# Antibody Fv design against a Pyrobaculum ArsR-family regulator

The target is an ArsR-family transcriptional regulator from Pyrobaculum.

Target sequence: MARAKSATSLSDPRRAEILKLIEENGPLTQSQIAKAMGMTWGQVQWHLYVLERDRKVRRVVKDGVTYYVSANASIDLLLE

Starting Fv, numbered sequentially along each chain: VH: EVQLVESGGGLVQPGGSLRLSCAASGFTFSSYDMTWVRQAPGKGLEWVSVITSSGSTYYADSVKGRFTISRHNSKNTLFLQMNSLRAEDTAVYYCARGGRQGKRAVWGQGTTVTVSS VL: DIQMTQSPSSLSASVGDRVTITCRASQSISIRLNWYQQKPGKAPKLLIFAAALLSTGAPSRFSGSGSGTDFTLTISSLQPEDFATYYCQQYDDYGRTTFGQGTKLEIK

Predicted starting complex, target first:
Amino acid sequence: MARAKSATSLSDPRRAEILKLIEENGPLTQSQIAKAMGMTWGQVQWHLYVLERDRKVRRVVKDGVTYYVSANASIDLLLE
Amino acid sequence: EVQLVESGGGLVQPGGSLRLSCAASGFTFSSYDMTWVRQAPGKGLEWVSVITSSGSTYYADSVKGRFTISRHNSKNTLFLQMNSLRAEDTAVYYCARGGRQGKRAVWGQGTTVTVSS
Amino acid sequence: DIQMTQSPSSLSASVGDRVTITCRASQSISIRLNWYQQKPGKAPKLLIFAAALLSTGAPSRFSGSGSGTDFTLTISSLQPEDFATYYCQQYDDYGRTTFGQGTKLEIK
Repeated sequence: MARAKSATSLSDPRRAEILKLIEENGPLTQSQIAKAMGMTWGQVQWHLYVLERDRKVRRVVKDGVTYYVSANASIDLLLE
Repeated sequence: EVQLVESGGGLVQPGGSLRLSCAASGFTFSSYDMTWVRQAPGKGLEWVSVITSSGSTYYADSVKGRFTISRHNSKNTLFLQMNSLRAEDTAVYYCARGGRQGKRAVWGQGTTVTVSS
Repeated sequence: DIQMTQSPSSLSASVGDRVTITCRASQSISIRLNWYQQKPGKAPKLLIFAAALLSTGAPSRFSGSGSGTDFTLTISSLQPEDFATYYCQQYDDYGRTTFGQGTKLEIK
């Protein structure tokens, strides 16, 4: 089903808020993002997929746990 | 260990000036937003100023034009230049890391500023 | 500036009680709210960030909820060490933050 506008990273207000949450409070797990946003894990998974595809966030794995950070964040945030 | 140590507080007359310093250690200082928060005797917490990792500065209306926040990233030091001091500026001044990184906010123990005739 | 109003200003409660403290913002701040605990003579300690997320090292009996203008801090089973003053802080605008006036919690 075609749409007049594609699913870009910031066209969805909820996705824009997820990005702000990660920028302001990262690193965060998917479960933390879901809790903070009042969304299901699956809803968050889709938004994170879009944000990662568009290079707005990155995944970082530390001690077997996957965290999301903004694309510009220093990896050193997790090392502290 | 992450540490923040404030210094430069003291007794000063109204209209005077003081420069507060905050020495940071145990983290990559240049990557974090840094904040000053004050607490007047017997009162609540009041945000004063923030400087972002990129160097942008923001101030509470009560201090704008009189206080200047700055940082020296190579020396891991945050500053607050306080000019035209008033009695209502009397407080303990805390240095805090992490405006955007509030998950592990770290506060110093504070330095006391007293503005009195 | 966004004004933050806490309620109550003070309260007394017994060990084991469920305690609720509220914070109201003068305009919507989404979920951009922290809760701090401050003990006498000490710097504030972050308990909750992003309205509902428990800070590392904070006891699990603390929880936060709310969005928009109305926020709640809950202690599910009060402990003697929870004697402190609690503050909410908004961070909705870039670098422009304000605190509630505080809630003093006394243990009976």

All structures and effects on binding described here are computed predictions, not measurements.

## Heavy-chain G102I/R104S and light-chain L53P

Heavy-chain Gly102 and Arg104, in CDR-H3, graze target Glu24 and Glu80, respectively. Light-chain Leu53, in CDR-L2, rests against a target helix at Gln32, Lys35 and Ala36.

Predicted binding is reduced, and the mutant is dropped. Neither new heavy-chain residue holds a contact, and the proline loses target Lys35, although heavy-chain Lys103 gains target Leu28. Poorer coverage of the helix may contribute, but the replacements cannot be judged separately.

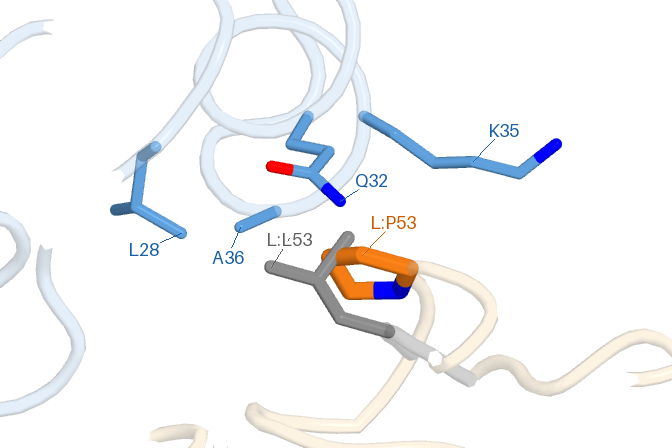
Light-chain L53P, with the old side chain gray, the new one orange, and target Leu28, Gln32, Lys35 and Ala36 blue. Only one of the repeated predictions is pictured each time, with dashes for its possible hydrogen bonds; the text goes by what most predictions agree on, which may be fewer bonds.

## Light-chain R32Y

Light-chain Arg32, in CDR-L1, forms salt bridges with target Glu17 and Glu24 but sits near the positive target Lys20.

With tyrosine, predicted binding is essentially unchanged, so the parent sequence stays. The tyrosine hydrogen-bonds to target Glu17 and the Leu21 backbone and lies against Lys20. New salt bridges join heavy-chain Arg100 to target Glu24 and light-chain Asp92 to target Lys20, plausibly offsetting those lost.

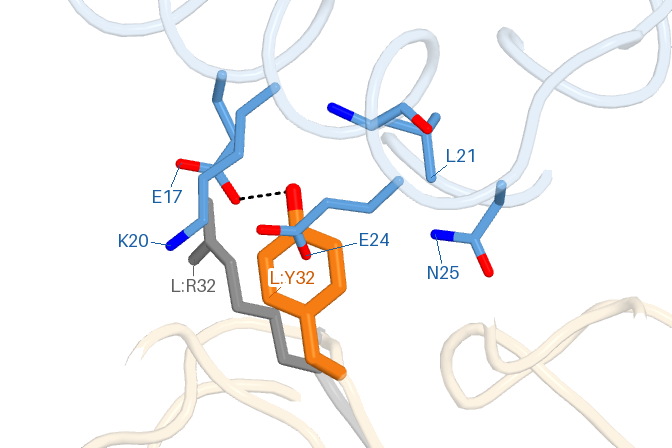
Light-chain R32Y beside target Glu17, Lys20, Leu21 and Glu24.

## Light-chain F49W

Light-chain Phe49 is a framework residue lying against target Asn25 and Leu28.

The model finds this mutant about as likely to bind, and phenylalanine stays. Tryptophan covers the same residues, while heavy-chain Gly102 and Lys103 gain hydrogen bonds to target Asn25. A larger ring apparently fits without adding an advantage.

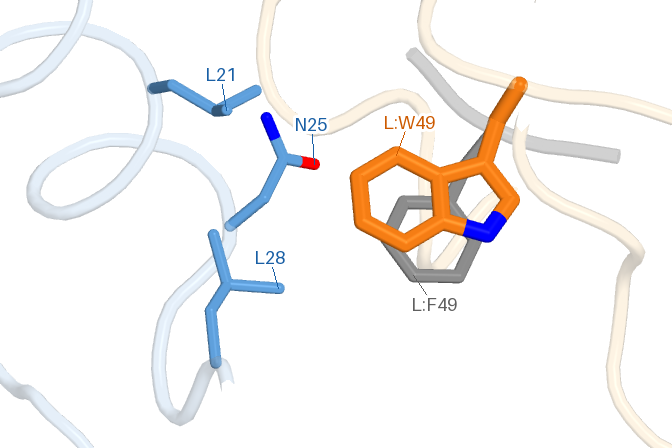
Light-chain F49W with target Leu21, Asn25 and Leu28.

## Heavy-chain K103F

Heavy-chain Lys103, in CDR-H3, donates a hydrogen bond to the backbone of target Pro27.

The replacement leaves predicted binding much the same and is not kept. The ring settles against target Gly26 and Pro27, while light-chain Arg32 loses its salt bridge to target Glu17. Nonpolar contact may compensate for the lost polar interactions.

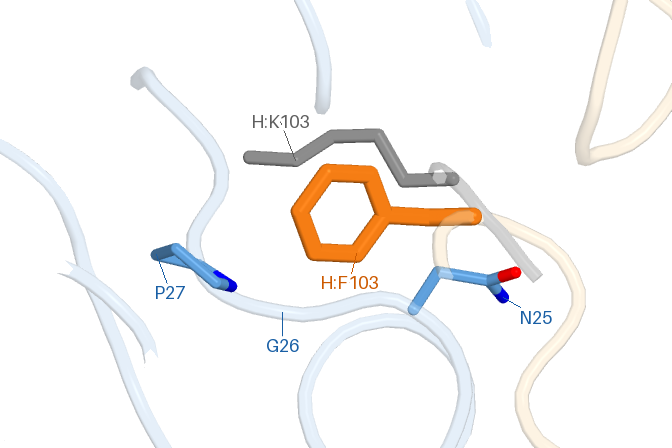
Heavy-chain K103F beside target Asn25, Gly26 and Pro27.

## Light-chain F49L

This replacement exchanges the ring of light-chain Phe49, which covers target Asn25 and Leu28, for a branched aliphatic side chain.

By the model, the mutant is far less likely to bind, and it is discarded. Its position on the target is too uncertain for contacts to be read. Leucine may lack the broad, flat surface that phenylalanine and tryptophan share.

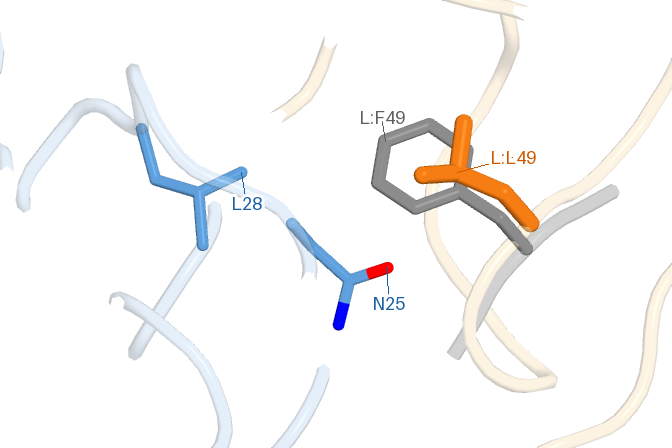
Light-chain F49L with target Asn25 and Leu28.

## Heavy-chain Q101K

Heavy-chain Gln101, in CDR-H3, only brushes target Glu24 and Gly26.

Predicted binding holds about level, leaving the parent sequence in place. The lysine reaches target Leu77 but forms no salt bridge, which may be why the added charge brings little.

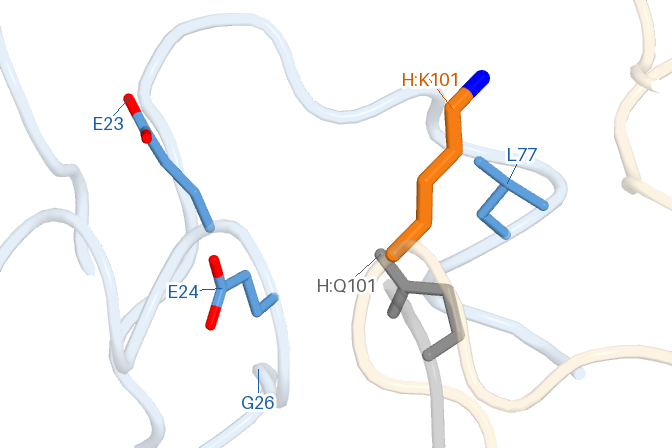
Heavy-chain Q101K among target Glu23, Glu24, Gly26 and Leu77.

## Light-chain A52S

Light-chain Ala52, in CDR-L2, sits against target Lys35.

Serine improves predicted binding, and this mutant becomes the parent sequence. The new residue only skims target Lys35 and Ala36, and heavy-chain Tyr32 loses its hydrogen bond to target Glu80. A small polar group may suit this spot, but the contacts do not explain the gain.

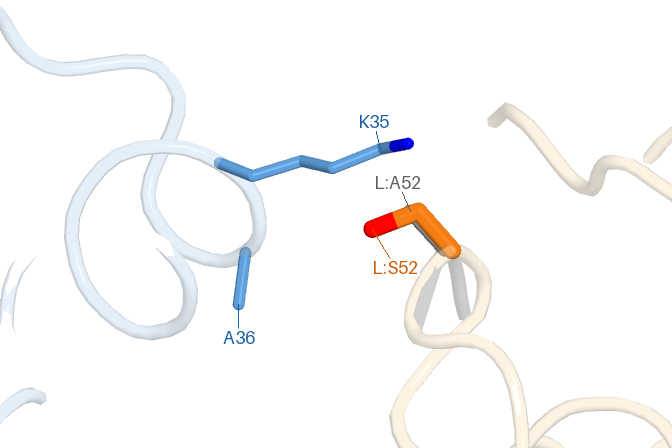
Light-chain A52S next to target Lys35 and Ala36.

## Light-chain F49Y

Here a hydroxyl is added to light-chain Phe49, the ring over target Asn25 and Leu28.

Predicted binding is greatly reduced, so phenylalanine remains. Tyrosine touches the same residues, but the binding pose moves. Heavy-chain Lys103 loses its backbone hydrogen bond and packing with target Asn25, while light-chain Tyr91 gains a hydrogen bond to that residue. Since tryptophan is tolerated in the earlier parent sequence, the hydroxyl's polarity or placement seems a likelier cause than bulk alone.

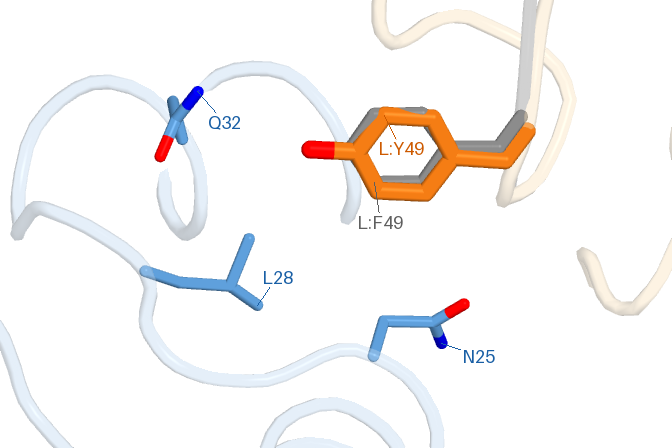
Light-chain F49Y with target Asn25, Leu28 and Gln32.

## Heavy-chain F27K/K103L and light-chain R32L

Heavy-chain Phe27, in CDR-H1, lightly touches target Asp76 and Glu80. Heavy-chain Lys103 hydrogen-bonds with target Asn25 and Pro27, and light-chain Arg32 pairs with target Glu17 and Glu24.

The model rates this combination far less likely to bind, and it is set aside. Heavy-chain Lys27 has no lasting contact, heavy-chain Leu103 scarcely reaches target Asn25, and light-chain Leu32 lies against target Lys20 and Glu24 without salt bridges. Heavy-chain Thr28 also rearranges its contacts around target Asp76 and Glu80. Losing polar anchors on both chains may be the cost, though no single replacement can be blamed.

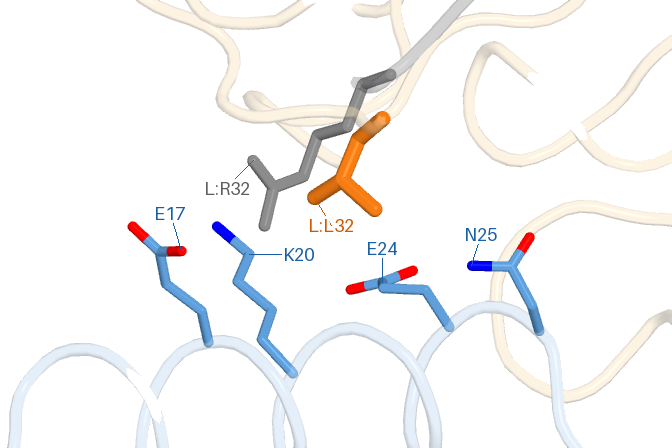
Light-chain R32L beside target Glu17, Lys20, Glu24 and Asn25.

## Heavy-chain R100G/Q101L/K103N

In CDR-H3, heavy-chain Arg100 and Gln101 make only glancing contact with target Glu24. Heavy-chain Lys103 bonds through its backbone to target Asn25 and through its side chain to the target Pro27 backbone.

Predicted binding is improved, and all three replacements enter the parent sequence. The glycine and leucine make no stable contact. The asparagine retains the backbone bond to target Asn25 and adds one to that residue's own backbone, while light-chain Tyr91 also bonds to target Asn25. This fuller network may explain the gain, but a change in loop shape or charge could contribute too.

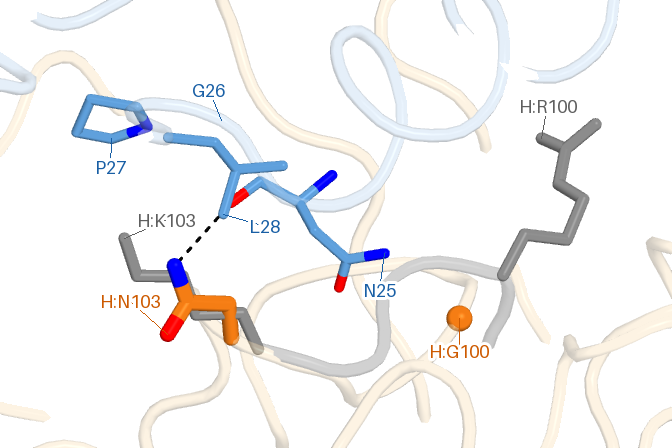
Heavy-chain K103N and R100G with target Asn25, Gly26, Pro27 and Leu28.

## Heavy-chain G98R

Heavy-chain Gly98, near the start of CDR-H3, has no consistent contact with the target.

Arginine makes the Fv less likely to bind, by the model, and is not adopted. It finds no target partner itself. Heavy-chain Asn103 loses its bond to the target Asn25 backbone, heavy-chain Arg104 leaves target Leu77, and light-chain Arg32 loses its salt bridge to target Glu17. Glycine may permit a loop shape that supports these contacts.

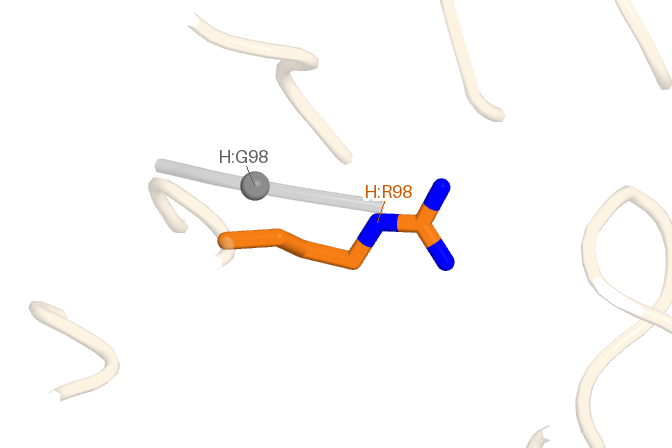
Heavy-chain G98R, with the old binder laid onto the new pose and no target residue close enough to draw.

## Heavy-chain Y58N

Heavy-chain Tyr58, in CDR-H2, does not engage the target in any sustained way.

There is little change in predicted binding, and tyrosine is retained. Asparagine likewise finds no partner, suggesting that this position lies outside the interface.

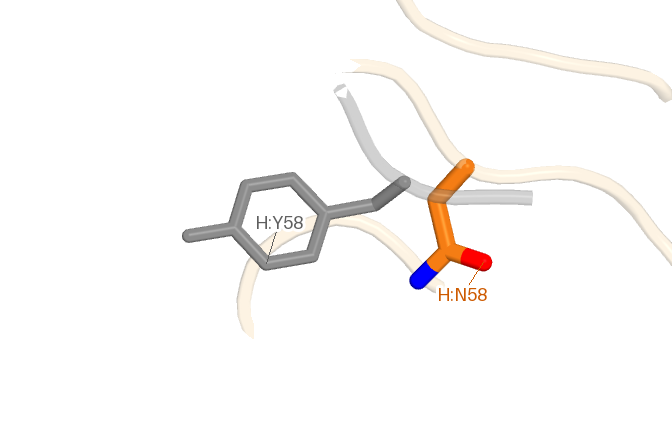
Heavy-chain Y58N, with no target residue near enough to show.

## Heavy-chain Y32F

Heavy-chain Tyr32, in CDR-H1, makes only faint contact with target Leu77 and Glu80 in the parent sequence.

The mutant is more likely to bind, by the model, and is carried forward. Phenylalanine nestles against target Ser74, Asp76 and Leu77. Heavy-chain Phe27 now rests on target Asp76, and heavy-chain Arg104 bonds to the target Leu77 backbone. With its bond to target Glu80 already gone, the hydroxyl may only hinder close seating of the ring.

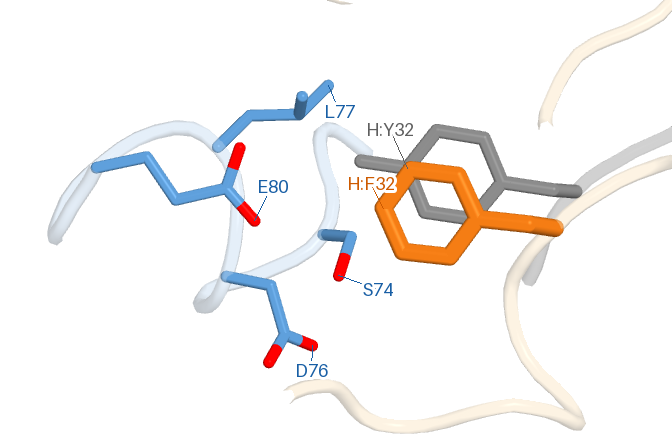
Heavy-chain Y32F with target Ser74, Asp76, Leu77 and Glu80.

## Light-chain Y94S

Light-chain Tyr94, in CDR-L3, has no regular partner on the target.

Predicted binding is about the same, so the parent sequence stands. Serine also holds no contact. Heavy-chain Arg104 trades target Pro27 for Glu23, Glu24 and Gly26, while heavy-chain Phe32 loses target Ser74 and Asp76. These indirect changes may cancel out.

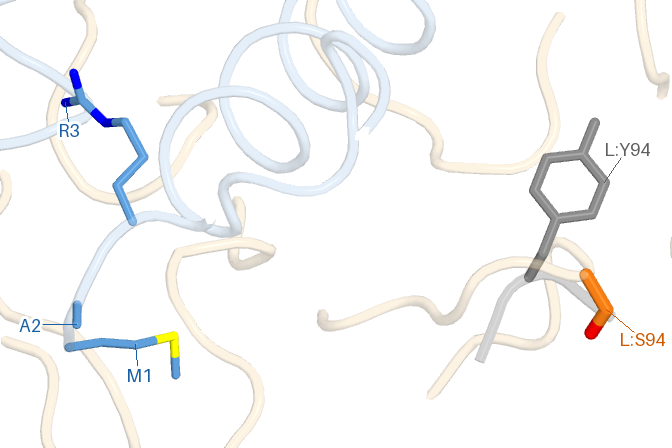
Light-chain Y94S with target Met1, Ala2 and Arg3.

## Light-chain R32S

Light-chain Arg32 now forms a salt bridge with target Glu17 and lies along target Lys20 despite their like charges.

Shortening it to serine reduces predicted binding, and arginine stays. Serine hydrogen-bonds to target Lys20, which also pairs with light-chain Asp92, and light-chain Ser30 bonds to target Glu17. However, heavy-chain contacts with target Asp76 and Leu77 are lost. Given that tyrosine is tolerated earlier, reach and surface area may matter more here than charge.

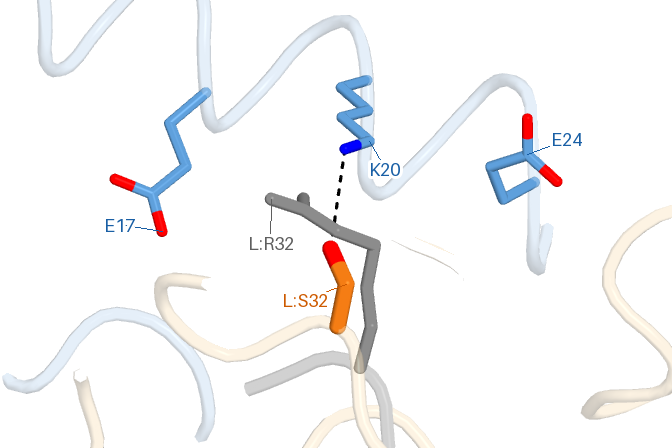
Light-chain R32S beside target Glu17, Lys20 and Glu24.

## Heavy-chain R104E

Heavy-chain Arg104 lies against target Pro27 and Leu77 and hydrogen-bonds to the latter's backbone.

The charge reversal leaves the mutant less likely to bind in the model, and it is dropped. Glutamate keeps only the packing with target Leu77, and heavy-chain Asn103 loses its backbone bond and packing with target Asn25. A carboxylate cannot donate arginine's hydrogen bond and may be repelled by target Glu24 and Glu80.

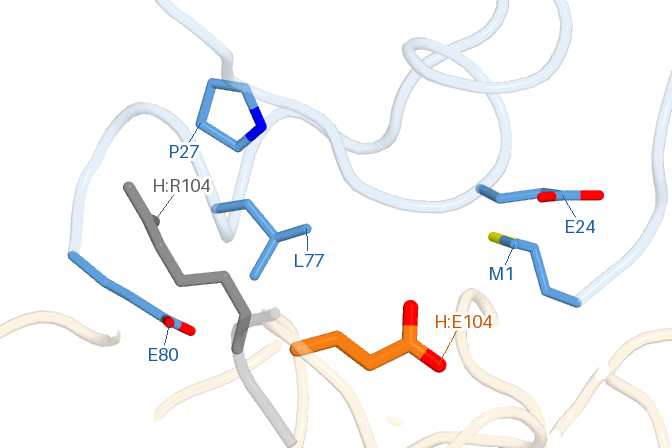
Heavy-chain R104E among target Glu24, Pro27, Leu77 and Glu80.

## Heavy-chain Y32F/R100G/Q101L/K103N with light-chain A52S

The best design combines these retained replacements. By the model, it is far more likely to bind than the starting Fv, and its interface is predicted with confidence.

Final sequence: VH: EVQLVESGGGLVQPGGSLRLSCAASGFTFSSFDMTWVRQAPGKGLEWVSVITSSGSTYYADSVKGRFTISRHNSKNTLFLQMNSLRAEDTAVYYCARGGGLGNRAVWGQGTTVTVSS VL: DIQMTQSPSSLSASVGDRVTITCRASQSISIRLNWYQQKPGKAPKLLIFAASLLSTGAPSRFSGSGSGTDFTLTISSLQPEDFATYYCQQYDDYGRTTFGQGTKLEIK

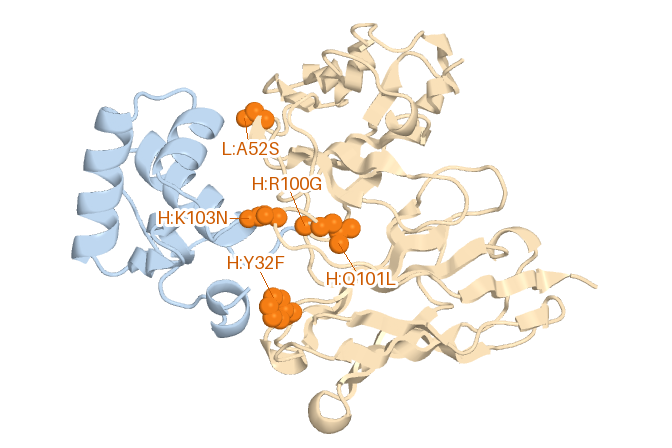
The final complex, with the target pale blue, the binder pale orange and side chains that differ from the start as orange spheres.

The predictions favor an interface centered on target Asn25, with hydrogen bonds from heavy-chain Asn103 and light-chain Tyr91, and phenylalanine or tryptophan at light-chain 49. Around target Asp76, Leu77 and Glu80, they favor phenylalanine at heavy-chain 32 and arginine at heavy-chain 104, supported by heavy-chain Phe27, Thr28 and the Arg97 salt bridge. Near target Glu17 and Lys20, they prefer a large, hydrogen-bonding side chain at light-chain 32. Along the target helix from Gln32 to Ala36, light-chain Ile31 and Leu53 supply nonpolar contact, with serine preferred over alanine at light-chain 52.

The predictions disfavor leucine or tyrosine at light-chain 49, serine at light-chain 32, glutamate at heavy-chain 104, and arginine in place of heavy-chain Gly98.